Antibody Fv edits against a MerR family regulator

The binder covered a mostly helical surface in the N-terminal part of a MerR family DNA-binding transcriptional regulator from Pseudonocardiaceae. The patch included a short loop between helices and mixed arginines with threonines and nonpolar side chains.

Target sequence: MKIGELARTTGVSPRLLRYYEEQGLLVSHRVGTGHRRYAADAPTVVGHIRTLLAAGLPTSVIRGVLPCVTGAGPRLHECVVGVLRDQLRGVDERIGALRQTRAALADLLATAEQHHDTDQDVDQDTPDQRQTAPVVRSVA

Starting antibody Fv: VH: EVQLVESGGGLVQPGGSLRLSCAASGFTLSDYWMHWVRQAPGKGLEWVGAIYSEDGDTNYADSVKGRFTISADTSKNTAYLQMNSLRAEDTAVYYCARFDEDTVFLPFDYWGQGTLVTVSS VL: DIQMTQSPSSLSASVGDRVTITCRASQVIHIFLAWYQQKPGKAPKLLIYAAAILQSGVPSRFSGSGSGTDFTLTISSLQPEDFATYYCQQTLYLPFTFGQGTKVEIK

Backbone model:
């Protein structure tokens, strides 16, 4: 299919599709002097590229895992197990850090509630800061 | 600041034609997919179609194919929805919308305020 | 085309209630789902994209979850300004279809 058809299918701009190709994530070939041509499964590949980018993976990692995710290469376990294991380890470390943050906030809340219940003379000057604390996001 | 302003809505008879405009400011329209979404009175949102004006690429909902045409004038930074052979079921508020192209998520983060099209005899 | 089905079509709730709205896609859309809020006479407002990421300026009482075909919007403690109609939308393939909407009304 031509780049225009791929753009019309995915809603992704031709500019961003060309960027994916520059990064080695999307493959095309030219017919004559004219247009890039993409395989029939290109919309599915674009969906996988977008999903992996949304997960925060660098393009070098995505390039290595795409053949396994698309079913074009060997079985996933045999294809990129080491790379995916390293990425999962990094994700697990970030989850651990967020759990520690959550636990610290829970302890502060419990302390504040207990302090409030037992001490009516305490000056309630809670620092009113514009908090830039890590945003806790639901990650799918 | 990004703004989208629709205009050109009004009362039209069945079988008639109307052209809506979506004037964009704060960004270059030709760098983005520009979308049209409509909402019939008391009904939900319905995607109508879109244009990527740099390449002239368009896509249309089946309900409007052959009757509606989306175009753009990059010198005026404006997209257009030409509606022909209008029917009573085309009565709706028409919005234009855009997503931030720099993301992979493509949500409509900018909407116009809408323009009402009423198709009635 | 990817069909999006919301449930329920409407609900009644009181201020302070926890509200949950579901959205199902007719095929796998991974995380490419957005949630919008619309008040009468106004354009839709983006709340959540990528199934779970809050748009800037959206209160933290809103949250999204899910992937694949099943998605949820949750309002942890309903406020008076949250009485509105909510729409999901898939953003994987054109046409970027919407769910039919869920109207949240005052009980």
């Amino acid at each position: 299919m031509k780049i225009g058809e791929l753009a019309r299918t995915t809603g992704v701009s031709p500019r961003l599709l060309r960027y994916y190709e520059e990064q080695g994530l999307l493959v095309s070939h030219r017919v004559g002097t004219g247009h890039r041509r993409y395989a029939a499964d290109a919309p599915t590949v674009v969906g996988h590229i977008r999903t992996l980018l949304a997960a925060g993976l660098p393009t070098s990692v995505i390039r290595g895992v795409l053949p396994c995710v698309t079913g074009a290469g060997p079985r996933l376990h045999e294809c990129v197990v080491g790379v995916l294991r390293d990425q999962l380890r990094g994700v697990d470390e970030r989850i651990g850090a967020l759990r520690q943050t959550r636990a610290a906030l829970a302890d502060l809340l419990a302390t504040a509630e207990q302090h409030h219940d037992t001490d009516q003379d305490v000056d309630q000057d809670t620092p009113d800061q514009r908090q830039t604390a890590p945003v806790v996001r639901s990650v799918a | 600041e990004v703004q989208l302003v629709e205009s050109g809505g009004g009362l039209v008879q069945p079988g008639g034609s109307l052209r809506l405009s979506c004037a964009a400011s704060g960004f270059t329209l030709s760098d983005y997919w520009m979308h049209w979404v409509r909402q019939a009175p008391g009904k939900g949102l319905e995607w109508v179609g879109a244009i990527y004006s740099e390449d002239g690429d368009t896509n249309y909902a089946d309900s409007v194919k052959g009757r509606f045409t989306i175009s753009a004038d990059t010198s005026k930074n404006t997209a257009y929805l030409q509606m022909n052979s209008l029917r009573a079921e085309d009565t709706a508020v028409y919005y234009c919308a855009r997503f931030d192209e720099d993301t992979v998520f493509l949500p409509f983060d900018y909407w116009g305020q809408g323009t009402l099209v009423t198709v009635s005899s | 085309d990817i069909q999006m089905t919301q449930s329920p079509s409407s609900l009644s709730a009181s201020v302070g209630d926890r509200v949950t709205i579901t959205c199902r896609a007719s095929q796998v859309i991974h995380i490419f789902l957005a949630w919008y809020q619309q008040k009468p006479g106004k354009a839709p407002k983006l709340l959540i994209y990528a199934a779970a990421i809050l748009q800037s300026g959206v209160p933290s009482r809103f949250s999204g979850s899910g992937s694949g075909t099943d998605f949820t919007l949750t309002i942890s403690s309903l406020q008076p300004e949250d009485f509105a109609t909510y729409y999901c939308q898939q953003t994987l393939y054109l046409p970027f279809t919407f769910g039919q909407g869920t109207k949240v009304e005052i009980k």

Nothing here was measured: the structures were predicted, and each outcome came from comparing the computed interfaces. Binder residues carry H: or L: for the heavy or light chain, target residues have no prefix, and numbering is sequential along each chain rather than by an antibody scheme.

In the starting design, H:W33 lay against A7, R8 and G11, and H:Y52 against S13 and P14. H:E101 and H:D102 formed salt bridges with R15. CDR-L3 ran along the stretch from R8 to G11 and, like CDR-L1 and CDR-H3, also reached R50.

Trial 1. H:L106Y in CDR-H3 was paired with L:F32K in CDR-L1. The leucine had rested against R50, and the phenylalanine against R50 and T51. The variant ranked far lower than the start, which remained the current lead, and the model could not place it reliably on the target. A lysine near R50 may have brought charge repulsion, or the tyrosine may have fitted poorly, but the effects could not be separated.

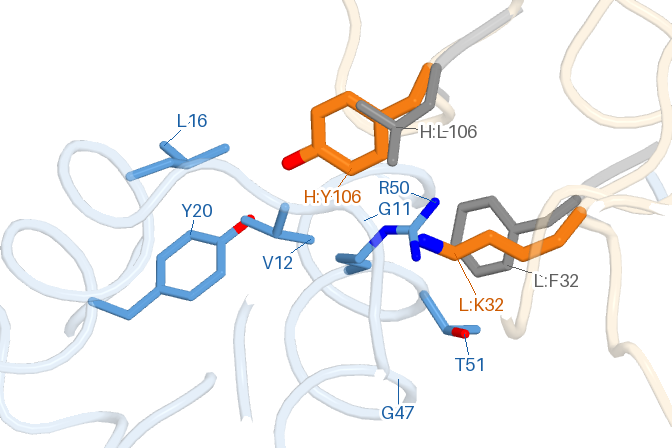
H:L106Y and L:F32K are laid onto the earlier pose near V12, L16, R50 and T51, with old side chains in gray, new ones in orange and target residues in blue. The close-ups each come from a single predicted structure, whose polar contacts are dashed; a bond that most other predictions lack is treated as absent in the text.

Trial 2. The edits were H:T58Q in CDR-H2 and L:Y93H in CDR-L3. The threonine had only grazed R8, whereas the tyrosine had covered T9, T10 and P43 and hydrogen-bonded to the backbone of P43. Computed binding went down sharply, and no dependable pose emerged. The shorter histidine probably could not span the tyrosine's contacts, although the glutamine may have contributed.

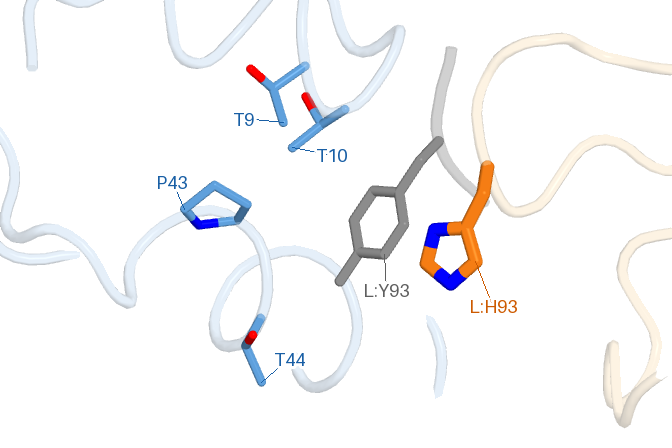
L:Y93H is shown with T9, T10, P43 and T44.

Trial 3. L:F96W enlarged a CDR-L3 ring that had made only glancing contact with T10 and G11. By the model, this variant was much less likely to bind. Its position on the target was uncertain, perhaps because the larger indole crowded the neighboring binder loops.

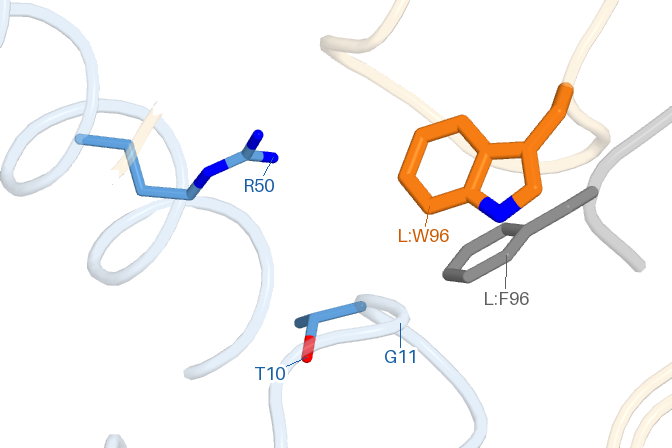
L:F96W appears alongside T10, G11 and R50.

Trial 4. L:F96L put a smaller, aliphatic side chain at the same spot beside T10 and G11. The predicted effect was strongly negative, again without a trustworthy pose. Such slight target contacts did not explain the losses with both a larger and a smaller residue. This position usually lies where the heavy and light domains meet, so phenylalanine may have been the size needed to support the loops.

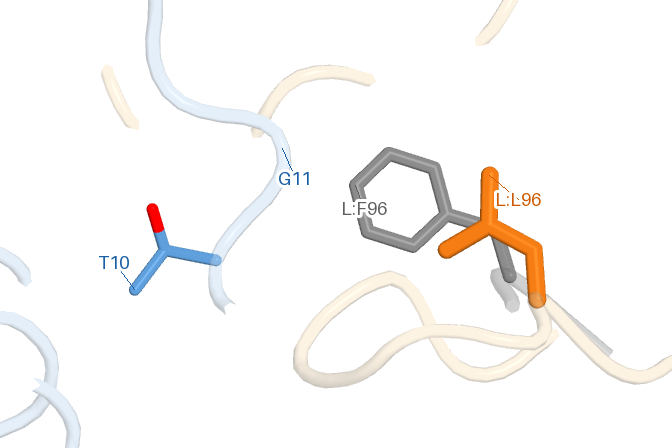
L:F96L is superimposed on the earlier pose beside T10 and G11.

Trial 5. L:F32P replaced the ring that had leaned on R50 and T51. The modelled interaction got much weaker, and the complex had no well-defined arrangement. Proline offers no aromatic face to an arginine and also restricts the backbone, so either lost packing or a distorted CDR-L1 could have been responsible.

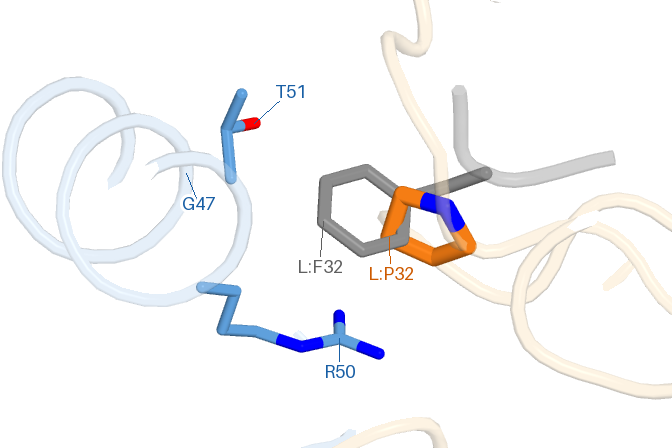
L:F32P is seen with G47, R50 and T51.

Trial 6. H:D57I changed a CDR-H2 aspartate that had touched G4 and R8 and formed a salt bridge with R8. This design ranked far higher and became the current lead. The isoleucine lay against R8 and P14. Elsewhere, H:W33 gained V12, while H:E101 reached L16 and hydrogen-bonded to the backbone of S13. In exchange, H:W33 left R8, H:L106 left R50, and H:V104 lost its backbone hydrogen bond to R50. An exposed salt bridge often contributes little because water competes for both charges, and nonpolar contact with the proline ring and the arginine's aliphatic stem probably suited this spot better.

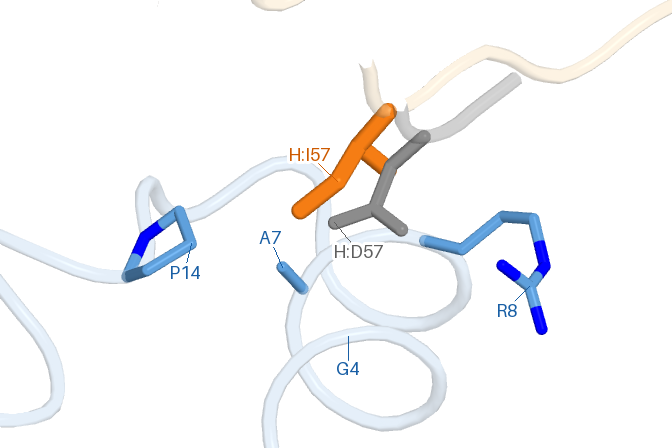
H:D57I is shown among G4, A7, R8 and P14.

Trial 7. H:L106F was combined with L:T91I in CDR-L3, at positions where neither old residue touched the target consistently in the current lead. Computed binding stayed about level, and the pair was not kept. The phenylalanine reached V12, L16 and R50, and the isoleucine's backbone hydrogen-bonded to R50. H:W33 gained S13 and H:D55 formed a salt bridge with R18, while L:Y93 lost T9. The added contacts apparently brought no net benefit.

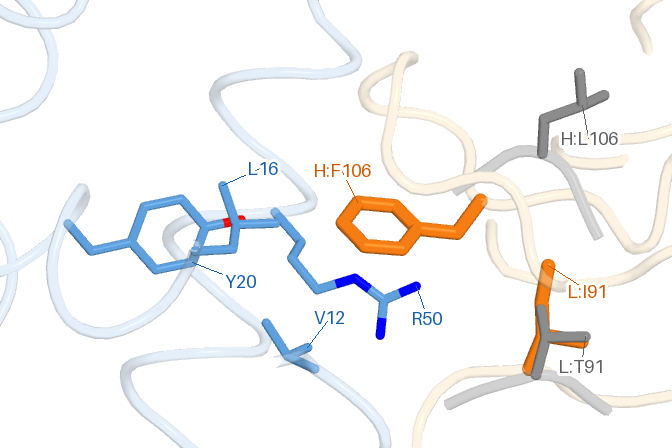
H:L106F and L:T91I are drawn with V12, L16, Y20 and R50.

Trial 8. L:T91I was made alone, replacing the threonine that had no persistent target contact. The predicted effect was essentially neutral, so the current lead stood. The backbone hydrogen bond to R50 appeared again, as did the contact between H:W33 and S13. A backbone bond needs no particular side chain, which may be why the swap was tolerated.

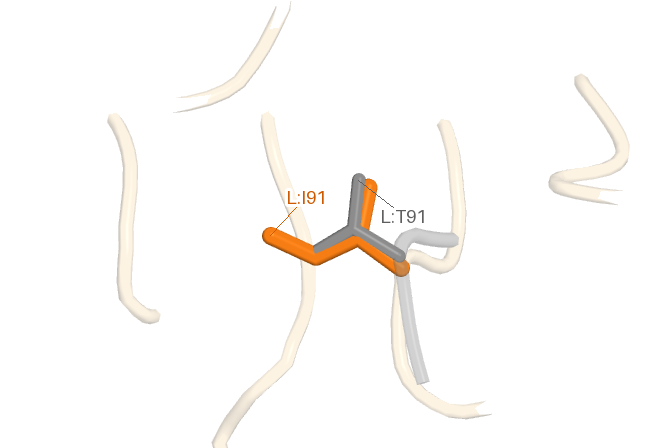
L:T91I is shown with no target residue near enough to be drawn.

Trial 9. H:L106F came with L:I53T in CDR-L2, and neither replaced residue had been in regular contact with the target. The variant ranked about the same as the current lead and was set aside. The phenylalanine met V12 and R50, while the threonine made no lasting contact. H:I57 picked up G4, H:V104 recovered its backbone hydrogen bond to R50, and L:Y93 lost T9. As in trial 7, adding the ring seemed insufficient to improve the prediction.

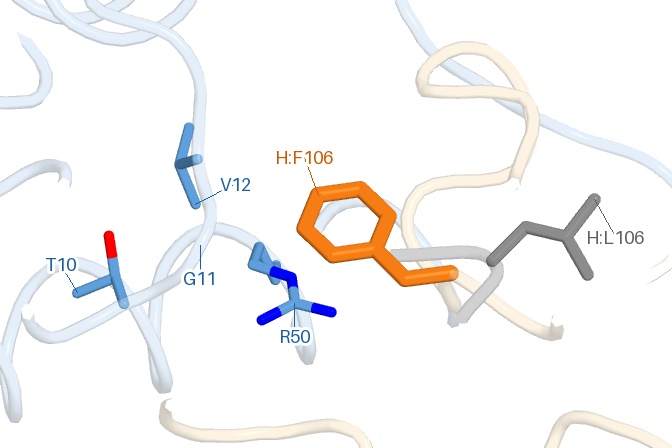
H:L106F appears with T10, G11, V12 and R50.

Trial 10. L:Y93G removed the side chain that had lain across T9, T10 and P43 and hydrogen-bonded to the P43 backbone. Computed binding fell steeply. Glycine kept no stable contact, H:W33 lost V12, and H:E101 lost its packing against S13 and its bond to that residue's backbone. Gains between H:W33 and S13, H:I57 and G4, and H:V104 and R50 did not compensate. The tyrosine looked like an anchor, consistent with trial 2, though glycine may also have loosened the loop.

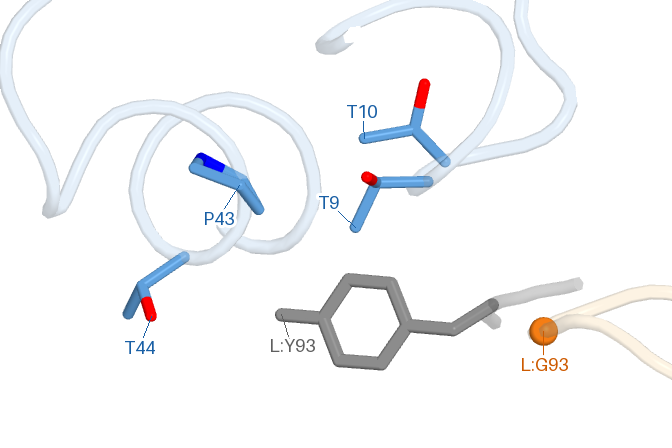
L:Y93G is viewed against T9, T10, P43 and T44.

Trial 11. L:F32Y added a hydroxyl to the ring resting on R50 and T51. The model judged the variant far less likely to bind. Yet the tyrosine kept those contacts and added hydrogen bonds to the backbones of both residues, so the contacts did not explain the loss. One possibility is that stripping water from the hydroxyl cost more than the new bonds returned.

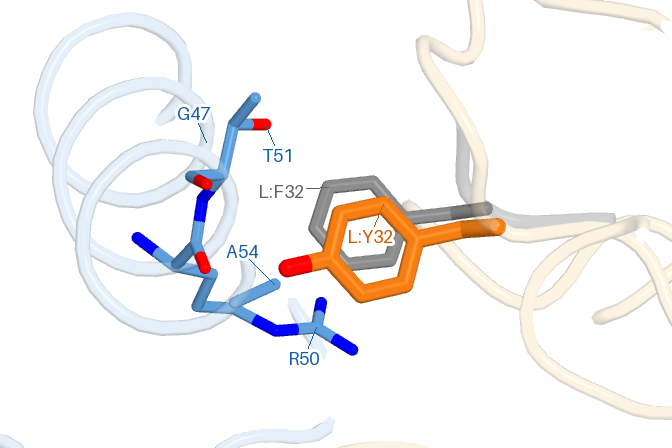
L:F32Y is shown beside G47, R50, T51 and A54.

Trial 12. H:F105D in CDR-H3 was made together with L:F32Y. In the current lead, the heavy-chain ring had touched V12 and R50, and the light-chain ring R50 and T51. The modelled interaction became far weaker, and no reliable placement was found. Since L:F32Y had caused a large drop alone, the effect of trading an aromatic ring for aspartate remained unknown.

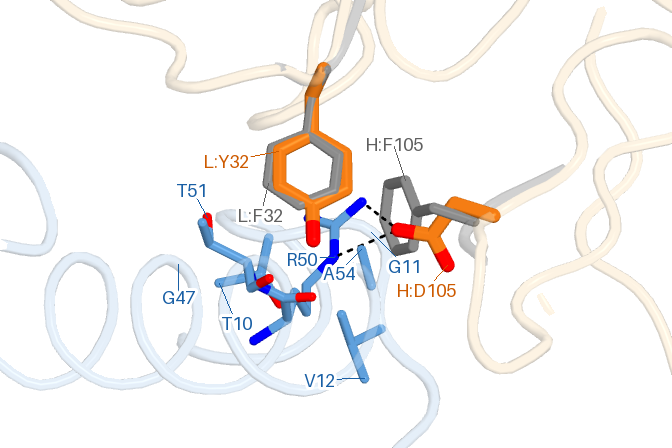
H:F105D and L:F32Y are drawn near V12, R50, T51 and A54.

Trial 13. H:L106F and H:P107I changed adjacent CDR-H3 residues, neither of which had a stable hold on the target. Computed binding went up, and this design became the current lead. The phenylalanine settled against V12, L16 and R50, while the isoleucine had no consistent target contact. H:D55 gained the salt bridge with R18, and L:Y93 lost T9. These changes had also appeared in trial 7 without benefit, so contacts alone did not account for the gain. Replacing proline may have let the loop seat the ring more comfortably, but H:P107I was never tested alone.

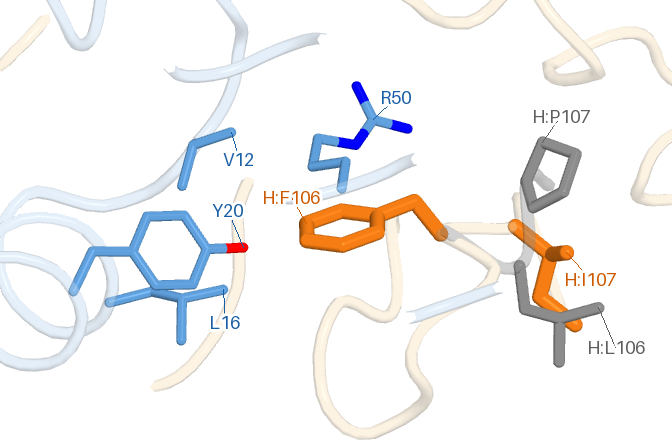
H:L106F and H:P107I are shown with V12, L16, Y20 and R50.

Trial 14. The reversion H:F106L was paired with L:L94V in CDR-L3. The phenylalanine had contacted V12, L16 and R50, while L:L94 had lain against R8 and G11 and made a backbone-to-backbone hydrogen bond with T9. The variant ranked far lower, leaving the current lead unchanged. The binder shifted on the target, with H:L106 touching only R50 and the valine merely brushing T10 and G11. L:T91 and L:L92 lost their backbone hydrogen bonds to R50, and L:Y93 lost T10. The shorter, beta-branched valine may have pulled CDR-L3 out of register, but loss of the ring could also have moved the binder.

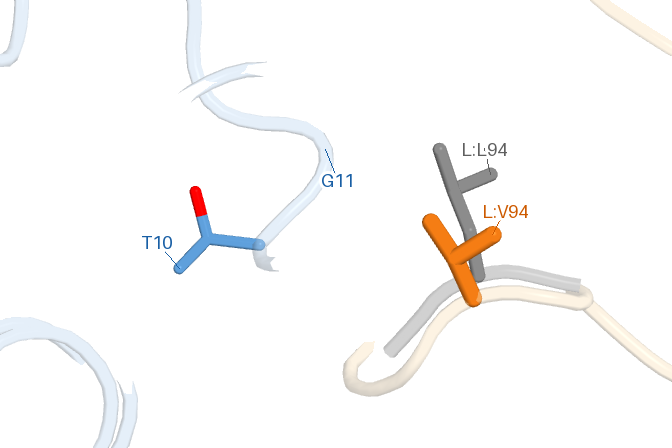
L:L94V is shown near T10 and G11, with the old binder laid onto the new pose.

The best design was that of trial 13, carrying H:D57I, H:L106F and H:P107I. It ranked far higher than the start, and its interface was predicted with confidence.

Final design: VH: EVQLVESGGGLVQPGGSLRLSCAASGFTLSDYWMHWVRQAPGKGLEWVGAIYSEDGITNYADSVKGRFTISADTSKNTAYLQMNSLRAEDTAVYYCARFDEDTVFFIFDYWGQGTLVTVSS VL: DIQMTQSPSSLSASVGDRVTITCRASQVIHIFLAWYQQKPGKAPKLLIYAAAILQSGVPSRFSGSGSGTDFTLTISSLQPEDFATYYCQQTLYLPFTFGQGTKVEIK

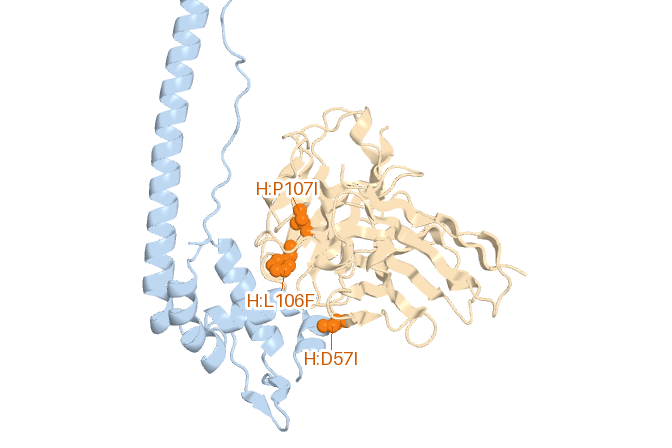
The whole final complex is shown with the target in pale blue, the binder in pale orange and the side chains that differ from the start as orange spheres.

Overall, the predictions favored nonpolar and aromatic side chains across this surface, with acidic partners for particular arginines. Around the target's short loop, that meant H:W33 over G11 to S13, H:Y52 against S13 and P14, and H:I57 rather than aspartate against R8 and P14. H:E101 and H:D102 paired with R15, and H:D55 with R18, although these acids, like H:W33 and H:Y52, were never varied. Near R50, the model preferred L:F32, and H:F106 when accompanied by H:I107. CDR-L3 did best with the large L:Y93 reaching P43, L:L94 lying along R8 to G11, and L:F96 unchanged, while its backbone supplied hydrogen bonds to T9 and R50.

The predictions argued against shrinking L:Y93, resizing L:F96, or replacing L:F32, even with tyrosine. They also cautioned against judging an edit by its contacts alone: the design that gave up a salt bridge to R8 ranked far higher, while the one that added hydrogen bonds to the backbones of R50 and T51 ranked far lower.